Reshaping an antibody against a thioesterase

An arginine projects from a strand of this Pseudomonadota thioesterase, amid a patch crowded with charges of both signs.

Target sequence: MNDTLTYRGAVYPWHCDHMGHMNVMWYVGKFDEATWQLFSLLGLAPSRLRAEGAGMAAVEQRIEYRRELHAGDVLSIHSRVLELKDKSIEFRHEMRNDETGEIAAVTTLVGVHLDTLARRARAFPADIRERIDAWRAAEARE

Starting antibody Fv: VH: EVQLVESGGGLIQPGGSLRLSCVVSGFTISKNPMSWIRQAPGKGLEWVSVIYVRGVTHYADSVKGRFTISRDSSQNTLYLQMNSLRAEDTAVYYCARGGSTFSAWGQGTLVTVSS VL: DIQMTQSPSPLSASVGDRVTITCQASQDIKSDLNWYQQKPGKAPKLLIHDYVYRTAGVPSRFSGSGSGTDFTFTISSLQPEDIATYYCQQRMHHPYTFGGGTKVEIK

In silico complex, binder last:
Amino acid sequence: MNDTLTYRGAVYPWHCDHMGHMNVMWYVGKFDEATWQLFSLLGLAPSRLRAEGAGMAAVEQRIEYRRELHAGDVLSIHSRVLELKDKSIEFRHEMRNDETGEIAAVTTLVGVHLDTLARRARAFPADIRERIDAWRAAEARE
Amino acid sequence: EVQLVESGGGLIQPGGSLRLSCVVSGFTISKNPMSWIRQAPGKGLEWVSVIYVRGVTHYADSVKGRFTISRDSSQNTLYLQMNSLRAEDTAVYYCARGGSTFSAWGQGTLVTVSS
Amino acid sequence: DIQMTQSPSPLSASVGDRVTITCQASQDIKSDLNWYQQKPGKAPKLLIHDYVYRTAGVPSRFSGSGSGTDFTFTISSLQPEDIATYYCQQRMHHPYTFGGGTKVEIK
Repeated sequence: MNDTLTYRGAVYPWHCDHMGHMNVMWYVGKFDEATWQLFSLLGLAPSRLRAEGAGMAAVEQRIEYRRELHAGDVLSIHSRVLELKDKSIEFRHEMRNDETGEIAAVTTLVGVHLDTLARRARAFPADIRERIDAWRAAEARE
Repeated sequence: EVQLVESGGGLIQPGGSLRLSCVVSGFTISKNPMSWIRQAPGKGLEWVSVIYVRGVTHYADSVKGRFTISRDSSQNTLYLQMNSLRAEDTAVYYCARGGSTFSAWGQGTLVTVSS
Repeated sequence: DIQMTQSPSPLSASVGDRVTITCQASQDIKSDLNWYQQKPGKAPKLLIHDYVYRTAGVPSRFSGSGSGTDFTFTISSLQPEDIATYYCQQRMHHPYTFGGGTKVEIK
């Protein structure tokens, strides 16, 4: 399966609330960092998007918080592409506590490829679609 | 091409020990969670153990304390050390890529534990 | 531990039939369910991950649906090569338990 490492980090005390648990804003923030790492791997780097007058916008995100994380915990995020459509991509991030091996949180997102001047959805370039499709098909060849 | 090849199975008496090996090609073992899953003859699948990328391990309660999962990154090989074997450990043992989704499997190696 | 219960087991059907296998989890597992196919004498093969997503190269006649505690695996038109045992497996938390399997046979 194409579960790709898209983030590795630690939980710092300033990430935590008064109860010593990582605040939900940092779950979301770490998932957002993972999203840009995933997009770069898929060929949707910010420099390319800017050069083409394009952008990526999240239009739907569902987050499941399964286990608490505490200051000093180490974590990783692994990502997979679930579905690619003409103008949108659905993908999943799984945040794992690397000391226990347990999933701490999961998110599923739908991102839309945009024409930033027209302020409307735009089809992914053919080379990007081919790259993503090949990447999804490669799990047996990995 | 992804390949996983198990070896080290055989016939052993109760209380004995075996070490299973799984040689992997087509991906890097140290960059993937790796698991052992077993299947008793005529029975269903049972997850046995996992080793995650950073070395954290988990075991099924039925084997905890008796089995040890490990890996050798330089040989791209996964191991399962099985001690204090019991008749109920008789099964085909599969090596699989994945921690929670088992995307590639070996063909299995048979371990038979009998008097 | 999350217990996974499959039905029916076994199942007999004719070529071309629509085959439906159900899997019930002892607690809510959201969408964290996989389906595997195991042909006689072979290792299992992942067909569907995260309850609905076919892996690459899996024919479109195979599909999954459901959520929460009740999941369904469907073969829209049974082919002779689909003779196998099918397993569901939850991936929500350790131990990642399997269902008991459903052996599909041709009449």

That arginine is target Arg80. HC and LC denote the antibody's heavy and light chains, each numbered sequentially. Every structure and binding outcome here is computed, not measured. Each design is compared with the best so far, called the working design.

1. Does HC R54N, in CDR-H2, weaken or strengthen the predicted grip? It weakens it greatly, leaving no reliable pose. HC Arg54 rests against target Asp98 but sits near the like charge of target Arg8. Removing that repulsion might seem helpful, so the contacts do not explain the loss.

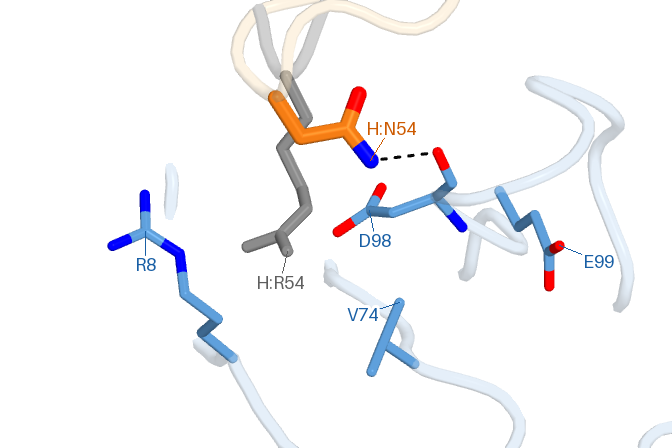
HC R54N near target Arg8 and Asp98, with the old side chain gray, the new one orange and target residues blue. In every panel, a dashed line is a polar contact in that particular model; the text counts only contacts that most of the models share.

2. What is the net effect of LC K30S, in CDR-L1? A gain in predicted binding. The lysine only packs against target Glu64, whereas serine hydrogen-bonds to it. A short hydroxyl side chain may meet this carboxylate more easily than a long, flexible one. The substitution enters the working design.

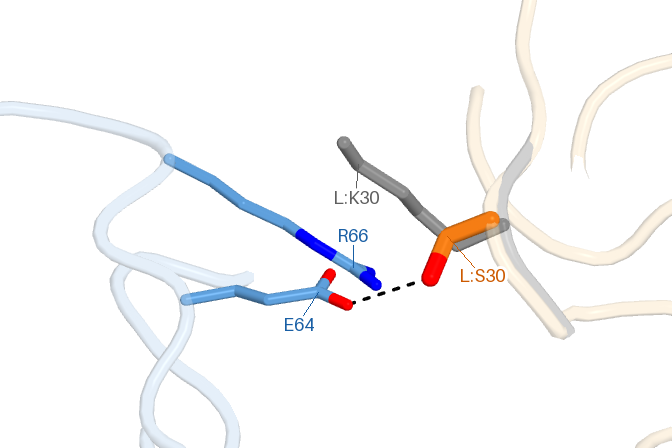
LC K30S beside target Glu64 and Arg66.

3. Would HC Y52L + LC D32W leave binding unaffected? No, predicted binding drops sharply, with no dependable pose. HC Tyr52, in CDR-H2, hydrogen-bonds to target Arg96 and lies against it and Gly101. LC Asp32, in CDR-L1, forms salt bridges with target Arg66 and Arg92. Leucine lacks the hydroxyl and tryptophan the charge, so either could be responsible.

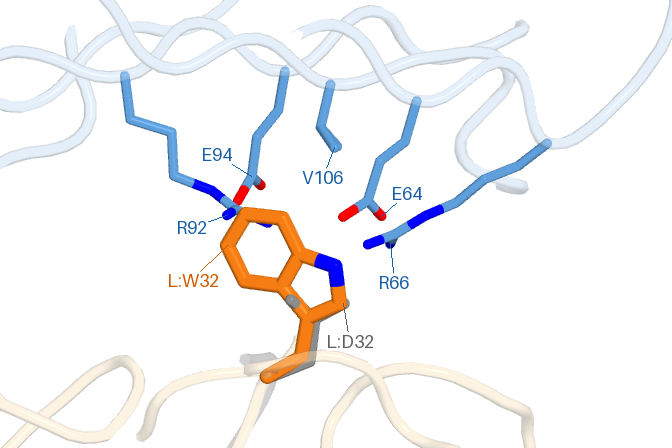
LC D32W laid onto the earlier design's pose, near target Arg66 and Arg92.

4. Would ordering HC H58W + LC D32Y give a better binder? No, a far worse one is predicted, and its placement is uncertain. HC His58, in CDR-H2, hydrogen-bonds to the backbone of target Thr100, a fit that bulkier tryptophan may spoil. Tyrosine, meanwhile, cannot reproduce the salt bridges of LC Asp32.

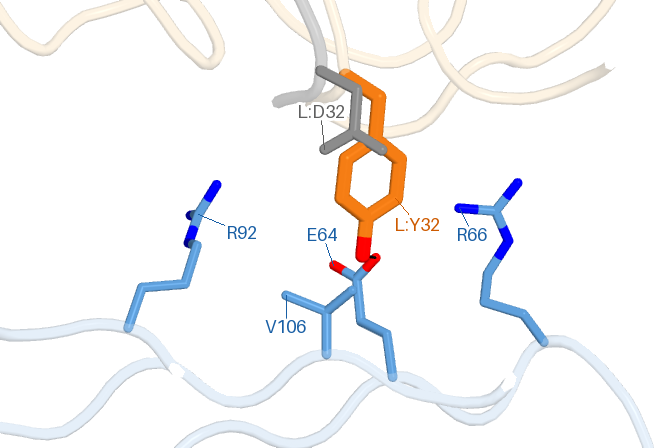
LC D32Y near target Arg66 and Arg92.

5. Does HC Y52Q + LC S31E loosen or tighten the modelled hold? It loosens it greatly, and no convincing pose emerges. Glutamine can hydrogen-bond but has no ring to lay against target Arg96. LC Ser31, in CDR-L1, only grazes target Arg62 and Arg92. Glutamate looks complementary to them, yet the pair fares badly.

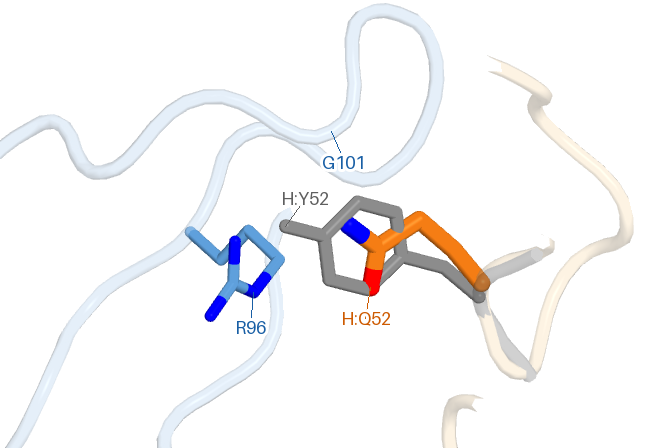
HC Y52Q near target Arg96 and Gly101.

6. What does HC S103R + LC D50E do to binding overall? It brings a large predicted loss, without a trustworthy pose. HC Ser103, in CDR-H3, just brushes target Met1, and arginine may be too large there. LC Asp50, in CDR-L2, forms a salt bridge with target Arg80. Glutamate keeps the charge but may overreach.

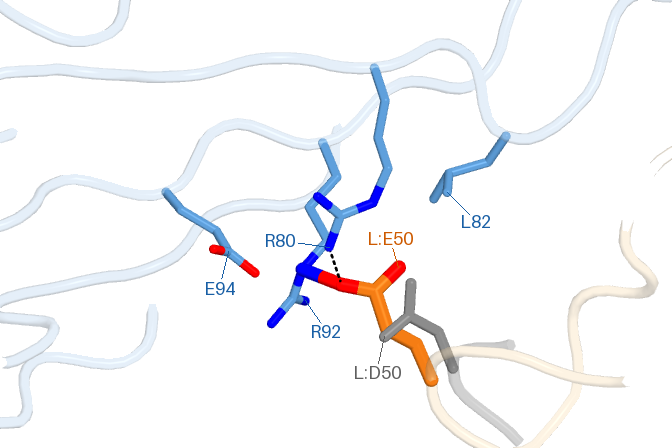
LC D50E among target Arg80, Leu82, Arg92 and Glu94.

7. Is binding indifferent to HC G99N, in CDR-H3? No, it is predicted to fall. The glycine has no lasting target contact, and asparagine merely skims target Arg96. HC Tyr52 gains a hydrogen bond to the backbone of target Gly101, but LC His94 loses its bond to target Glu102. The added side chain may shift neighboring loops.

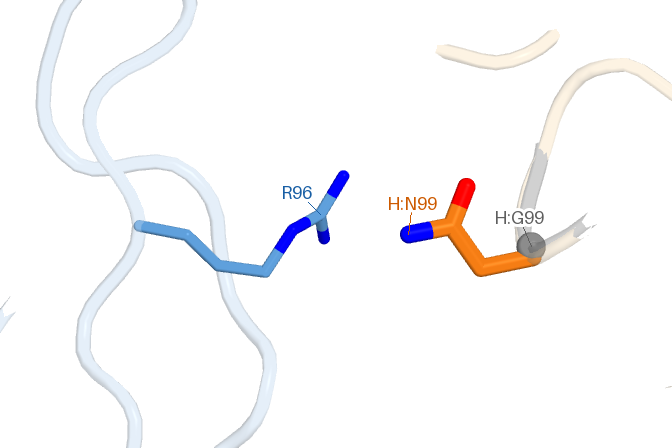
HC G99N near target Arg96.

8. Is HC Y52D + LC Y96L a better binder to order? No, it is predicted to be much worse, with no reliable pose. Aspartate offers target Arg96 an opposite charge but gives up the tyrosine's reach and flat face. LC Tyr96, in CDR-L3, lightly touches the same arginine, so this design removes two rings near it.

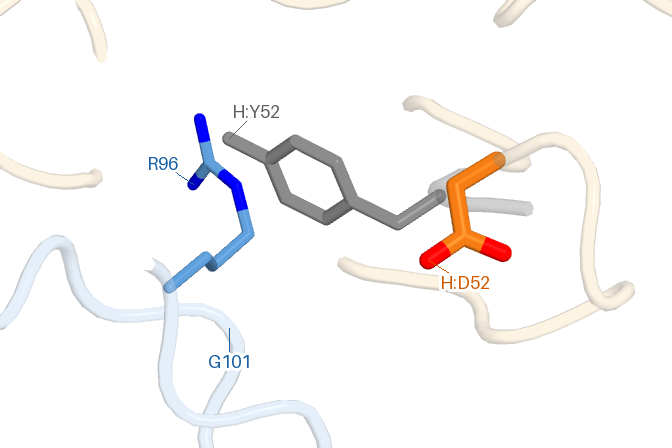
HC Y52D near target Arg96 and Gly101.

9. Does HC Y52M + LC S30P weaken or strengthen the computed grip? It weakens it severely, leaving the pose unsettled. Methionine cannot replace the tyrosine's hydrogen bond to target Arg96, nor proline the serine's bond to target Glu64. Proline also constrains the backbone. Their separate costs are unknown.

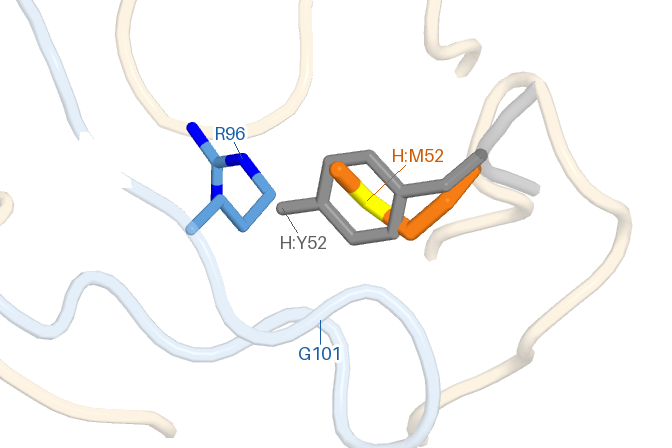
HC Y52M near target Arg96 and Gly101.

10. What is the net result of HC V56A + HC T101I? A loss in predicted binding. In CDR-H2, valine covers target Glu99 and Thr100, while alanine reaches only Thr100. In CDR-H3, threonine hydrogen-bonds to target Arg80, while isoleucine only grazes Arg80 and Met1. A new salt bridge from HC Arg54 to target Asp98 apparently cannot compensate.

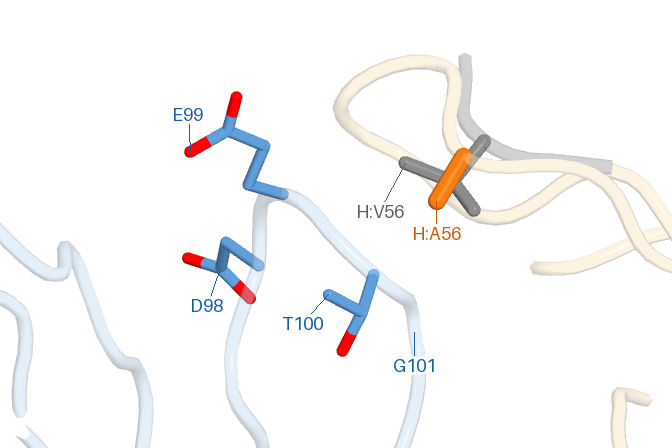
HC V56A beside target Asp98, Glu99, Thr100 and Gly101.

11. Would HC V56D + LC S31L leave binding as it is? No, predicted binding falls steeply, and no credible pose remains. Aspartate puts a negative charge where valine meets target Glu99, plausibly causing repulsion. Leucine adds nonpolar bulk near target Arg62 and Arg92, which may also hurt.

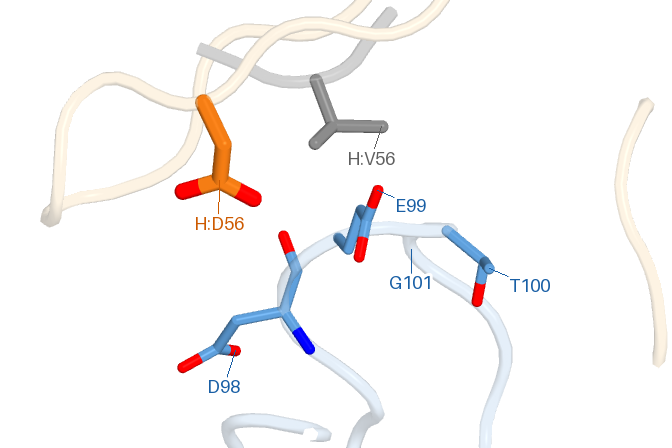
HC V56D beside target Asp98, Glu99, Thr100 and Gly101.

12. Would choosing HC R54A + HC S103T give a better binder? Yes, by prediction. Alanine keeps the contact with target Asp98 without placing a positive charge near target Arg8. Threonine packs against target Met1, which serine only brushed, and HC Val56 gains contact with target Gly101. Since asparagine at HC 54 fared badly, charge removal alone seems insufficient; small size or the threonine may matter. Both substitutions are carried forward.

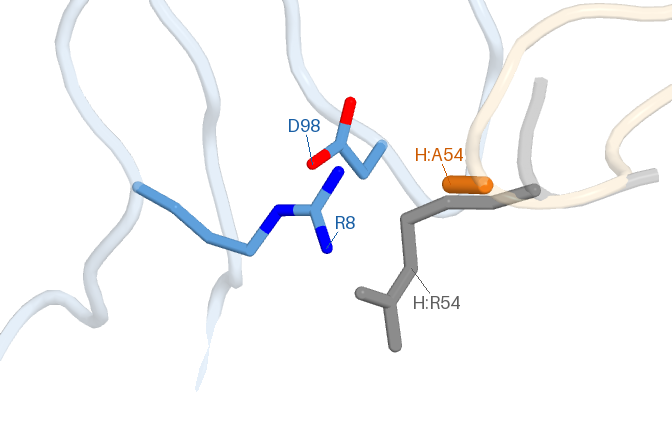
HC R54A near target Arg8 and Asp98.

13. Does LC M92Y + LC H93N, in CDR-L3, loosen or tighten the predicted hold? It tightens it. Tyrosine lies against target Arg66 as methionine did, and asparagine retains histidine's hydrogen bond to target Arg67. A flat ring may suit the arginine better, but the unchanged partners leave the gain unexplained. Both join the working design.

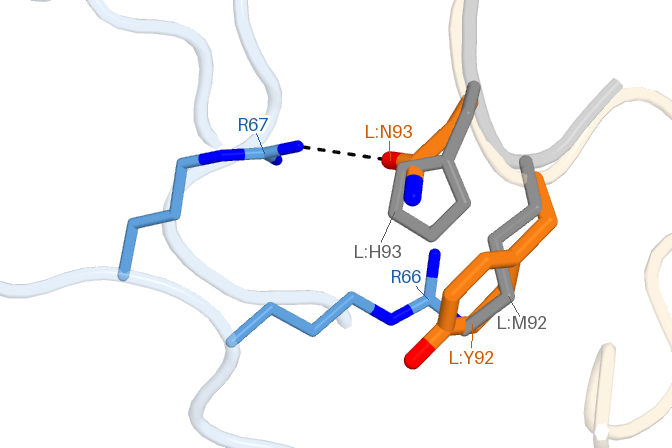
LC M92Y + LC H93N beside target Arg66 and Arg67.

14. What is the net effect of HC V53D + LC R91Y? Essentially none on predicted binding. In CDR-H2, valine barely reaches target Arg8 and His78; aspartate forms a salt bridge with the first and a hydrogen bond with the second. In CDR-L3, tyrosine hydrogen-bonds to target Arg80, ending the arginine's repulsion with target Arg80 and Arg92 but sacrificing its salt bridge to target Glu94. LC Asp50 gains a bridge to target Arg92, while HC Thr101 loses its bond to target Arg80. These trades seem to cancel, and the working design stays.

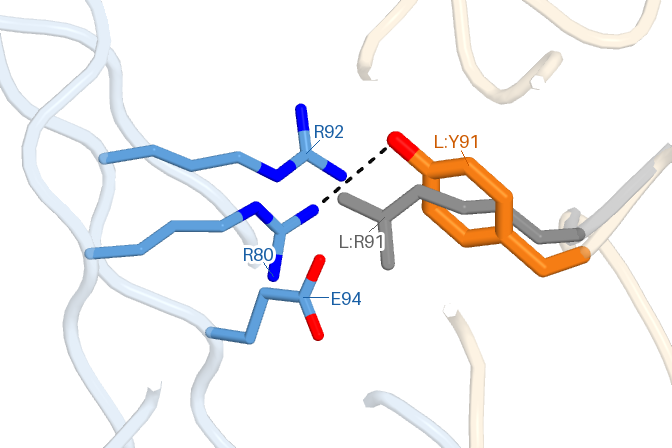
LC R91Y among target Arg80, Arg92 and Glu94.

15. Is it true that HC T101V leaves binding untouched? No, predicted binding drops greatly. Threonine packs against target Met1 and hydrogen-bonds to target Arg80, while the similarly shaped valine holds neither. This lone substitution points to the hydroxyl, which isoleucine also lacked, though the contacts do not explain why that earlier design lost less.

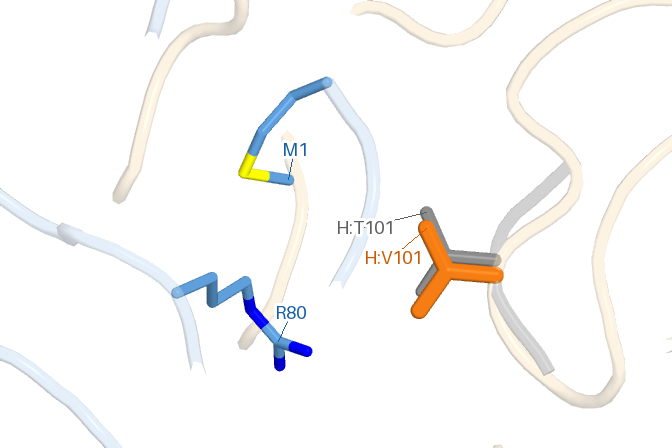
HC T101V near target Met1 and Arg80.

16. Would HC G99N, made in the present working design, give a better binder? No, a far worse one is predicted. Asparagine again only skims target Arg96. HC Val56 gains contact with target Glu99 but loses Gly101, HC Ala54 leaves target Asp98, and LC Ala56 leaves target Ala137. Glycine probably lets the loop sit without disturbing its neighbors.

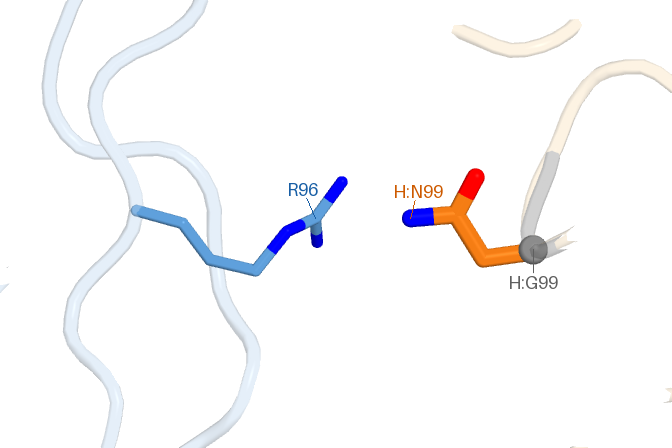
HC G99N beside target Arg96.

The best design overall is design 13, carrying HC R54A + HC S103T + LC K30S + LC M92Y + LC H93N. It is predicted to bind far better than the start, with a confidently modelled interface.

Final sequence: VH: EVQLVESGGGLIQPGGSLRLSCVVSGFTISKNPMSWIRQAPGKGLEWVSVIYVAGVTHYADSVKGRFTISRDSSQNTLYLQMNSLRAEDTAVYYCARGGSTFTAWGQGTLVTVSS VL: DIQMTQSPSPLSASVGDRVTITCQASQDISSDLNWYQQKPGKAPKLLIHDYVYRTAGVPSRFSGSGSGTDFTFTISSLQPEDIATYYCQQRYNHPYTFGGGTKVEIK

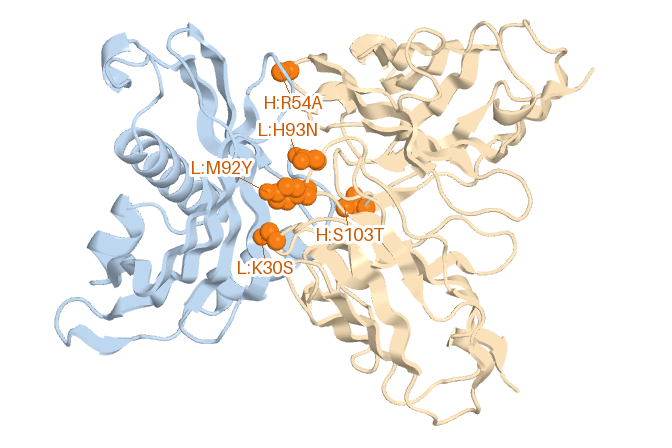
The final complex, with the target pale blue, the binder pale orange and side chains that differ from the start as orange spheres.

The predictions favor a binder that meets this target's arginines with hydroxyls, carboxylates and rings. Target Arg80 takes a hydroxyl from HC Thr101 and a carboxylate from LC Asp50. Target Arg66 and Arg92 share LC Asp32, and target Arg96 meets HC Tyr52. Every replacement of these last three binder residues fared badly, though always alongside another substitution.

Around that core, the predictions favor serine at LC 30 for target Glu64, valine at HC 56 against the target's Thr100 loop, and glycine at HC 99. Two pairs help, without separate credit: alanine at HC 54 with threonine at HC 103, and tyrosine at LC 92 with asparagine at LC 93. They most clearly disfavor asparagine at HC 54 or HC 99 and valine at HC 101. More tentatively, they advise against aromatics at LC 32, non-aromatic residues at HC 52, and a negative charge beside target Glu99.